Researcher: The target is bacterial large ribosomal subunit protein bL21: MYAVLKTGGKQYKVAEGDVIQVEKVEGNVGDTVTLDQVLLVGADEDIQVGSPLVSGSAVTAEIVEQFKDKKILVFKKRRRKNYRRKNGHRQMVTRLKITGISK

The starting minibinder is: DYKMELVDFYIQFLDAIQDSPRDDDHQRDFAPVITDALKGTRRGIRRAIRRLRRMYPRMSPDARRVIRDMIRFLQRQLQ

In silico complex, binder last:
């Protein structure tokens, strides 16, 4: 099971156990947060696409780190693999571990 | 597989419009493309392509690139 969620104006494809870095989410390390802006949920052959959000879906995650992101844009070496158009991307960030996806 | 490529295109499209003033409208317009393509039928794929072509002239260069790539992908599925 996986989901596409929106947080901090950006989109993330996640599955349980994944670790992602998002724009700052309020809370302390060890806190559980609920991310309810779910754009898509996929389970095996069943995919629900939101219009814009999938009703009744949520992603739970645990805060594992709160820190400042490093401003790194390595374009020539990566041929723009890591290049993304992001505003405020160099702000405080939260590392989340996905603990569950409910639909 | 086919469905996962559609999800990847959806994510690419969302990324291409994320700073657009009308990104919610564009997302709403794009969702039926994915829904139609997910049916996996030739009719569904043709409908998705038609929607993408209708959207194309209104989009930014980055979003147009995603749409162009997606149309090419879907056309290959019809062969």
């Amino acid at each position: 099971m996986y989901a596409v969620l929106k947080t901090g104006g950006k989109q993330y494809k996640v599955a349980e156990g994944d670790v992602i870095q998002v724009e700052k989410v309020e809370g302390n390390v060890g806190d559980t947060v609920t991310l309810d802006q779910v754009l898509l949920v996929g389970a095996d052959e069943d995919i629900q696409v939101g219009s814009p959000l999938v009703s009744g879906s949520a992603v739970t995650a645990e805060i594992v780190e709160q820190f400042k992101d490093k401003k790194i844009l390595v374009f020539k070496k990566r041929r723009r693999k890591n290049y993304r158009r992001k505003n405020g991307h160099r702000q405080m960030v939260t590392r989340l571990k996905i603990t569950g996806i409910s639909k | 597989d086919y469905k996962m490529e559609l999800v990847d295109f959806y994510i690419q499209f969302l990324d291409a419009i994320q700073d657009s003033p009308r990104d919610d409208d564009h997302q709403r317009d794009f969702a039926p493309v994915i829904t139609d393509a997910l049916k996996g039928t030739r009719r569904g794929i043709r409908r998705a392509i038609r929607r993408l072509r209708r959207m194309y002239p209104r989009m930014s260069p980055d979003a147009r690139r995603v749409i162009r790539d997606m149309i090419r992908f879907l056309q290959r599925q019809l062969q």

Modeller: The structures are computed, so every effect on binding is a prediction rather than a measurement.

Researcher: How would you describe the impact on binding of D to F at binder position 23?

Modeller: Positive, most likely. The aspartate in helix 2 only grazes target K6, whereas phenylalanine packs against K6 and Q11. The ring probably suits the hydrocarbon stems of these polar side chains. Binder L14 also gains contact with target L39, although binder D15 loses a backbone hydrogen bond to Q11. This design becomes the parent sequence.

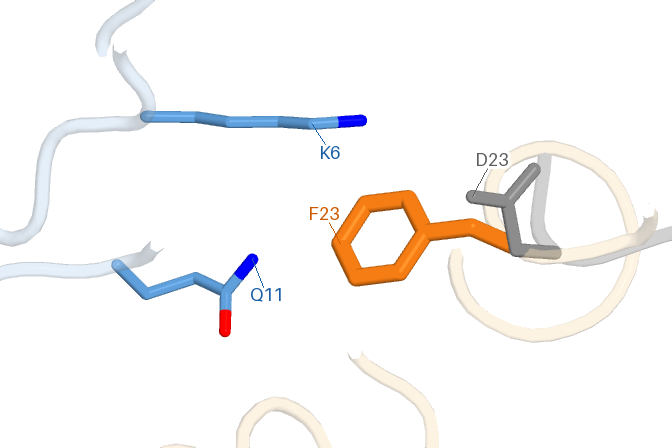
D to F at position 23, with the old side chain gray, the new one orange, and target K6 and Q11 blue. These views use one predicted model apiece and draw its polar contacts as dashes; some don't hold up in repeat predictions, and the text doesn't count them.

Researcher: What's I to M at position 11 likely to do to binding?

Modeller: Likely enhance it greatly. Both residues reach from helix 1 to target V4 and K13, but flexible, unbranched methionine may let the surfaces settle together better. Binder Y10 now packs against target L39 and hydrogen-bonds to its backbone, and binder Q27 bonds to the backbone of target G50. Binder V7 loses target L40. The substitution is kept.

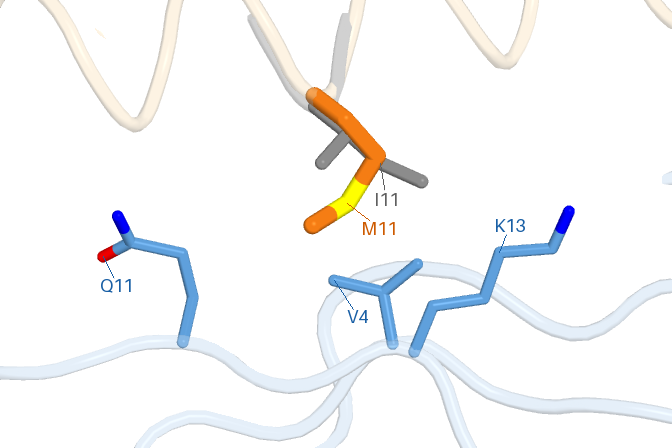
I to M at position 11, with target V4, Q11 and K13.

Researcher: Should I expect D to N at position 24 to boost binding?

Modeller: No, expect essentially no change. The helix 2 aspartate forms a salt bridge with target K6, which neutral asparagine hardly reaches. That charge pair appears to add little, perhaps because water competes for it. The parent sequence stays.

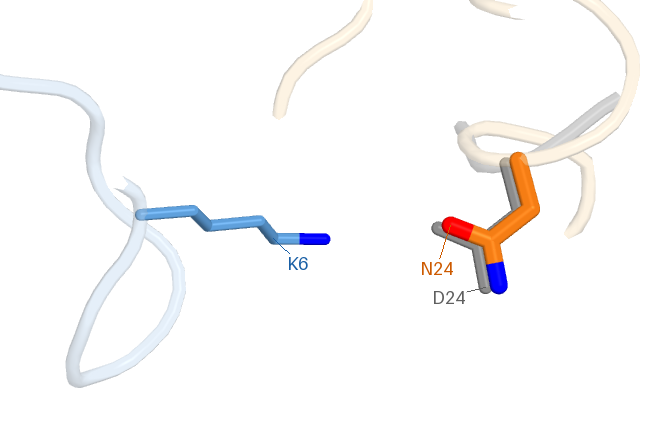
D to N at position 24, with target K6.

Researcher: How would you describe the impact of L to S at position 14?

Modeller: Strongly negative, most likely. Leucine in helix 1 lies against target Q11 and L39, while small, polar serine keeps only Q11. Binder Q27 also loses its hydrogen bonds to the backbone of target G50 and P52. Removing nonpolar cover from L39 plausibly accounts for part of the cost. Leucine stays.

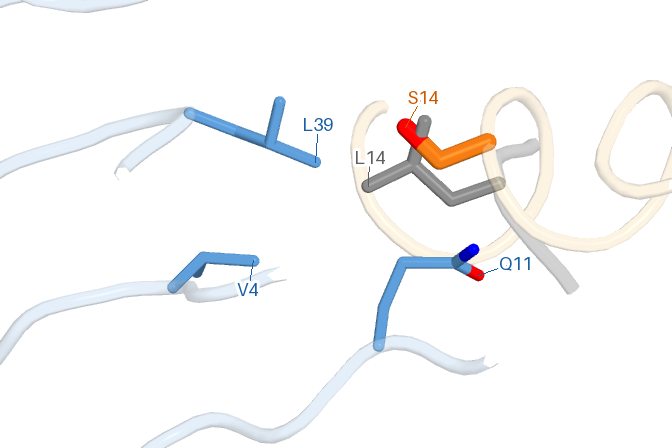
L to S at position 14, with target V4, Q11 and L39.

Researcher: What are D to E at position 15 and I to M at position 34 likely to do together?

Modeller: Likely enhance binding. Either acid at position 15, in helix 1, only brushes target Q11, and either hydrophobic residue at 34, in helix 2, rests on target V49. Binder Q27 loses its bond to target G50. These contacts don't explain the gain, and neither substitution can be credited alone. Both enter the parent sequence.

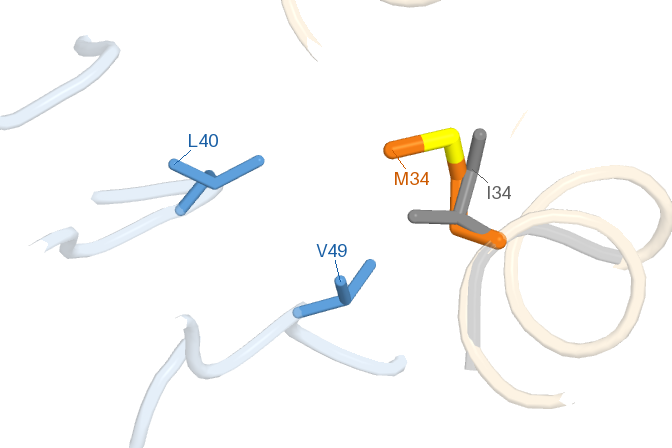
I to M at position 34, with target L40 and V49.

Researcher: Should I expect V to M at position 7 to boost binding?

Modeller: No, expect it to stay about level. Valine in helix 1 contacts target Y2 and K13, while methionine contacts Y2 and L40. Binder Y10 trades target L39 for V4, and binder F23 and D24 gain packing, but binder K3 and M4 lose theirs against target I47 and Y2. The gains and losses may cancel, and valine is retained.

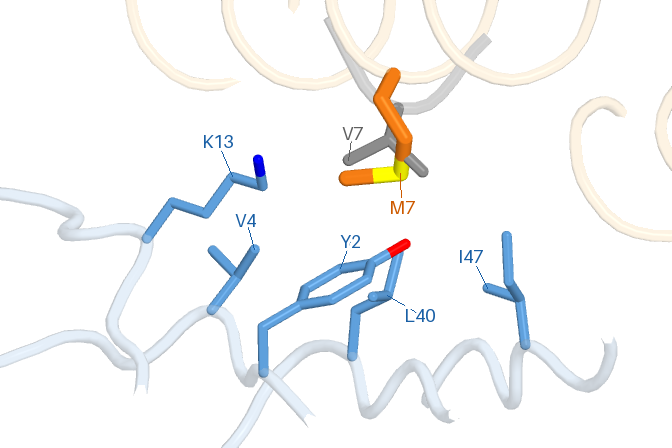
V to M at position 7, with target Y2, V4, K13, L40 and I47.

Researcher: What is the combined impact of F to V at position 23 and Q to V at position 27?

Modeller: Negative, most likely. Both sit in helix 2. Where phenylalanine covers target K6 and Q11, V23 scarcely reaches K6. V27 still meets target P52, but its side chain cannot make glutamine's hydrogen bond to that backbone. Binder Y10 also loses target V49. This design alone cannot apportion the decline, and the pair is not carried forward.

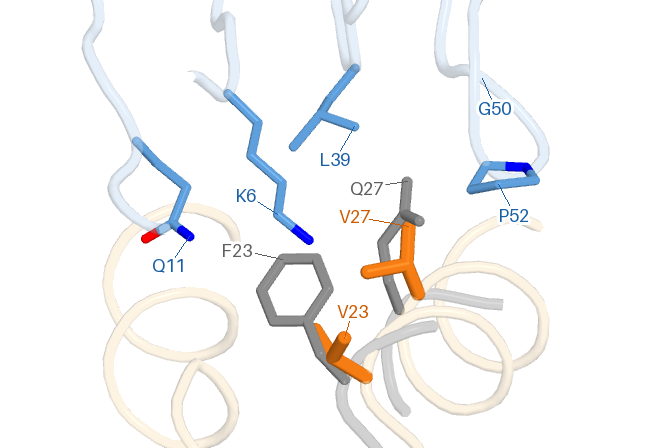
F to V at position 23 and Q to V at position 27, with target K6, Q11, L39, G50 and P52.

Researcher: What's Q to E at position 18 likely to do to binding?

Modeller: Likely very little. Glutamine in helix 1 skims target G9, K10 and Q11. Glutamate makes a salt bridge with K10, and binder Q27 regains its bond to target G50. The cost of drawing charged groups away from water may offset their attraction. The parent sequence keeps glutamine.

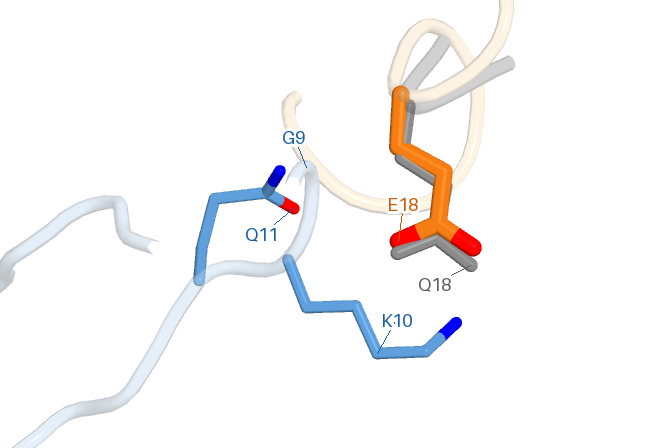
Q to E at position 18, with target G9, K10 and Q11.

Researcher: Should I expect a boost from K to H at position 3 with M to L at position 11?

Modeller: No, expect a decline. In helix 1, histidine keeps lysine's contact with target I47 but loses both the salt bridge to target E45 and the hydrogen bond to its backbone. Methionine spans target V4, Q11, Y12 and K13 in this parent sequence, while leucine reaches only Q11. Binder Y10 also lets go of target L39. Either substitution could be responsible, and neither is kept.

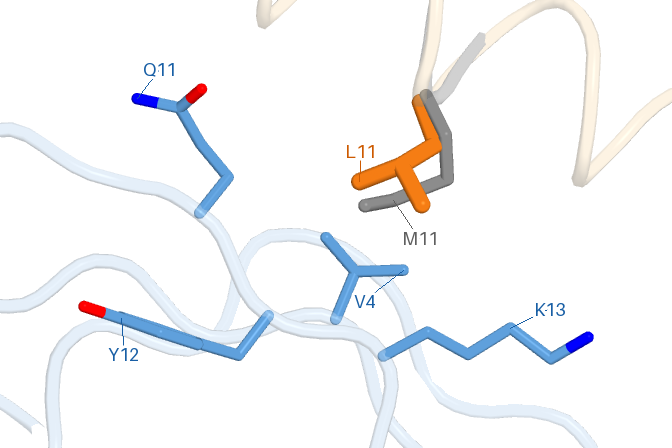
M to L at position 11, with target V4, Q11, Y12 and K13.

Researcher: How would you describe the impact of K to I at position 3?

Modeller: Very negative, most likely. Lysine offers a charged tip to target E45, in a loop, and a long hydrocarbon stem to target I47. Isoleucine makes only glancing contact with those residues and target Y2, and binder Y10 loses target V49. The position seems to need reach and positive charge, so lysine stays.

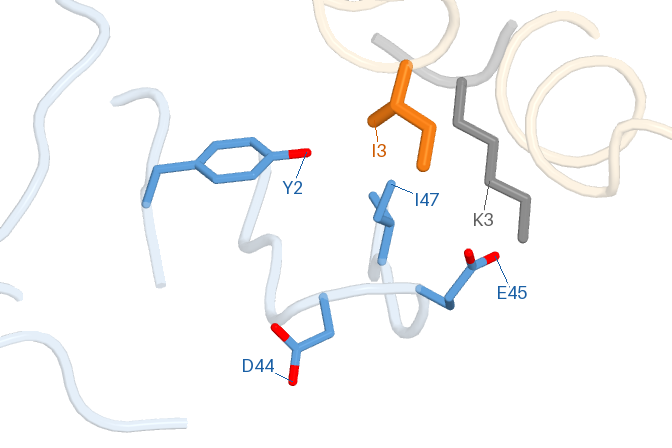
K to I at position 3, with target Y2, D44, E45 and I47.

Researcher: What's V to A at position 7 likely to do to binding?

Modeller: Likely diminish it sharply. Alanine keeps target Y2 but loses K13. Binder D8 gains a salt bridge with K13, yet binder K3 loses its own with target E45, and binder F23 slips off target Q11. Since methionine is tolerated here, alanine probably offers too little nonpolar bulk. Valine remains.

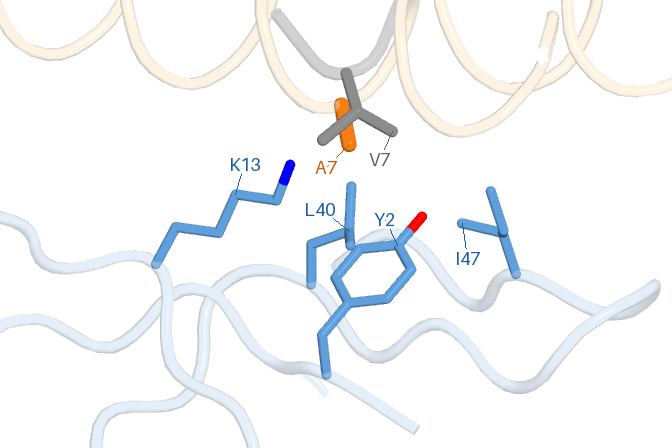
V to A at position 7, with target Y2, K13, L40 and I47.

Researcher: Should I expect L to Q at position 14 to boost binding?

Modeller: No, expect a steep decline. Like serine, glutamine holds target Q11 and loses L39. Binder M4 and F23 also lose target Y2 and Q11, respectively, although binder Q27 regains its bond to target G50. With both a small and a larger polar residue faring poorly, leucine's hydrophobicity appears to matter, and it is retained.

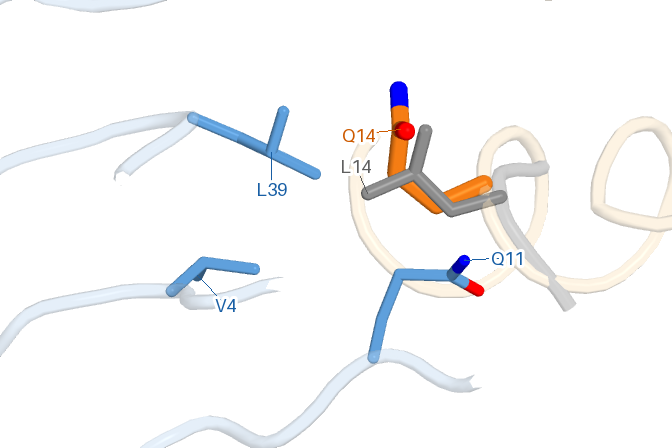
L to Q at position 14, with target V4, Q11 and L39.

Researcher: How would you describe the impact of M to L at position 34?

Modeller: Negligible, most likely. Both side chains sit against target V49, which seems to accept either nonpolar shape. Binder Y10 loses its contact with V49 and its hydrogen bond to target L39, with little apparent cost. The parent sequence is unchanged.

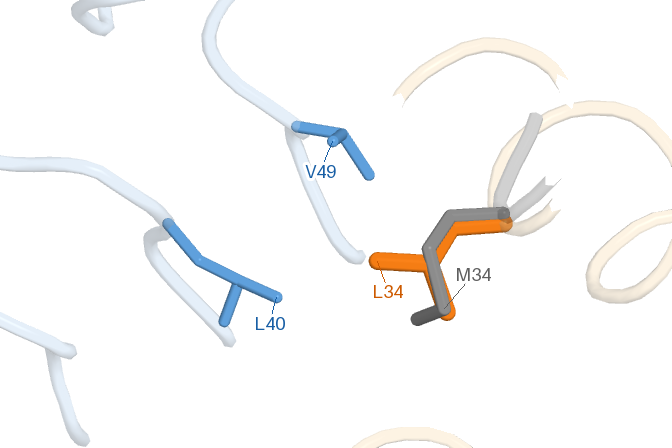
M to L at position 34, with target L40 and V49.

Researcher: What's F to W at position 23 likely to do to binding?

Modeller: Likely nothing much. Tryptophan keeps target K6 and exchanges Q11 for L39, while binder Q27 picks up the bond to target G50. Either aromatic residue seems to cover this patch adequately, with no clear reward for extra size. Phenylalanine stays.

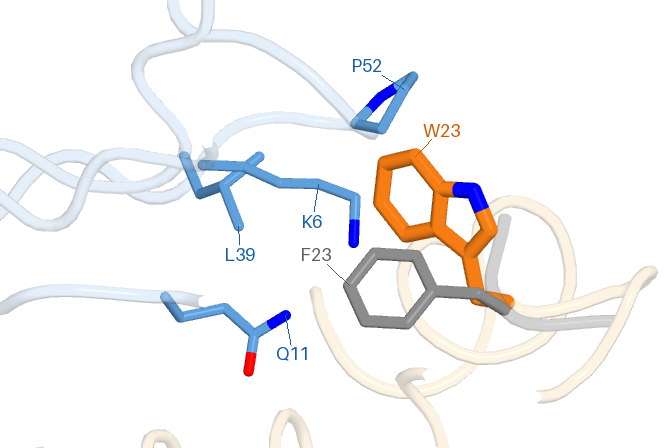
F to W at position 23, with target K6, Q11, L39 and P52.

Researcher: Should I expect Y to I at position 10 to boost binding?

Modeller: No, expect a decline. From helix 1, tyrosine lies across target L39, L40 and V49 and hydrogen-bonds to the L39 backbone. Isoleucine retains only L40. Helix 2 contacts also shift: F23 moves from target Q11 to L39, D24 meets target P52, and Q27 switches its hydrogen bond from P52 to G50. These apparently cannot replace the broad ring, so tyrosine remains.

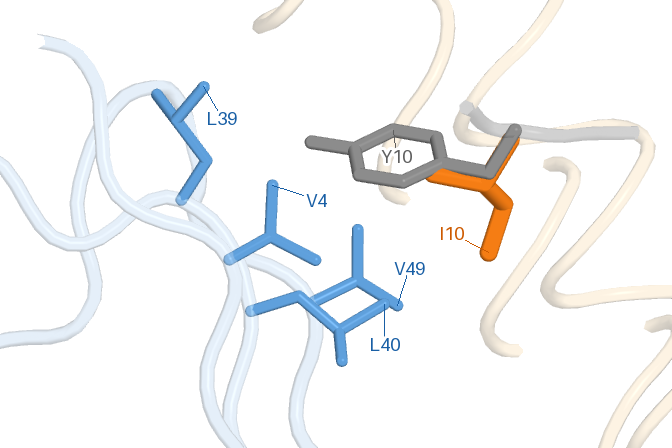
Y to I at position 10, with target V4, L39, L40 and V49.

Researcher: How would you describe the impact of Q to V at position 27 on its own?

Modeller: Positive, most likely. Valine gives up the hydrogen bond to target P52 but still packs there, and a compact nonpolar group may suit the proline ring better. Binder F23 gains target L39, binder D24 gains P52, and binder Y10 trades target V49 for V4. V27 joins the parent sequence. This points to F to V at position 23 as the harmful half of the earlier pair.

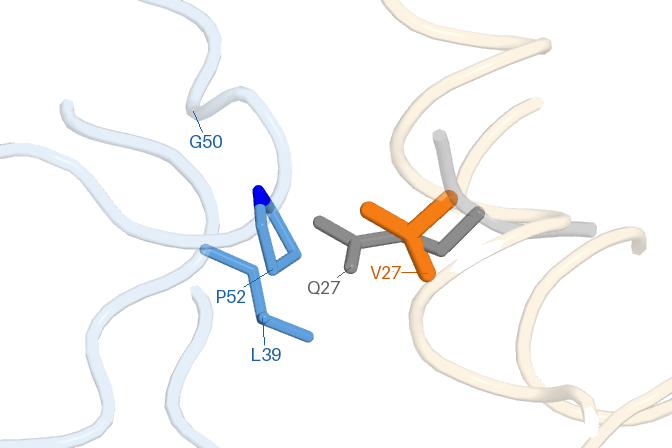
Q to V at position 27, with target L39, G50 and P52.

Researcher: With V27 in place, what's M to L at position 34 likely to do?

Modeller: Likely nothing appreciable. Leucine again preserves the contact with target V49. Binder Y10 loses target V4 and its hydrogen bond to L39, which suggests that this bond is not essential by itself. Methionine stays.

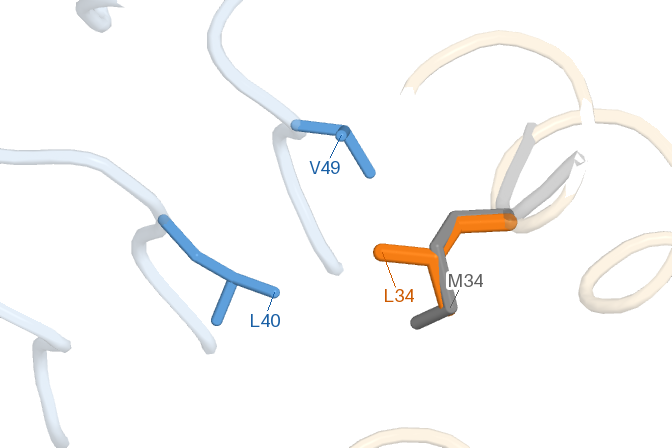
M to L at position 34, with target L40 and V49.

Researcher: Which design comes out best overall?

Modeller: The one carrying I to M at position 11, D to E at 15, D to F at 23, Q to V at 27 and I to M at 34. It is predicted to bind far better than the start, and its interface is modelled with confidence.

Its sequence is: DYKMELVDFYMQFLEAIQDSPRFDDHVRDFAPVMTDALKGTRRGIRRAIRRLRRMYPRMSPDARRVIRDMIRFLQRQLQ

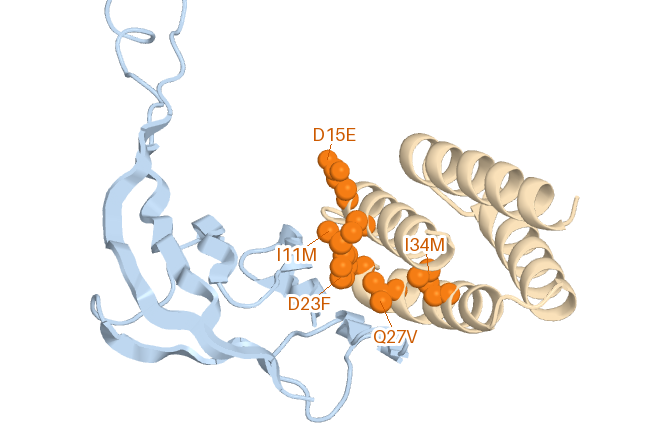
The whole final complex, with the target pale blue, the binder pale orange, and side chains that differ from the start as orange spheres.

Researcher: What does this target want from a binder?

Modeller: The predictions favor two helices laying mostly nonpolar side chains across the target's strands and an adjoining loop. In helix 1, they favor lysine at position 3 for target E45 and I47, and at least valine's bulk at 7, beside target Y2. Tyrosine suits position 10, against target L39 and L40. Methionine suits 11, across target V4, Q11 and K13, and leucine suits 14, against Q11 and L39.

In helix 2, they favor an aromatic residue at 23 over target K6, valine at 27 against target P52, and methionine or leucine at 34 on target V49.

They argue against polar residues at 14, alanine at 7, isoleucine at 3, 10 or 11, and aspartate or valine at 23. Adding a salt bridge at 18 or removing one at 24 makes little predicted difference, so apart from the lysine at 3, well-fitted packing appears to matter more than charge pairing.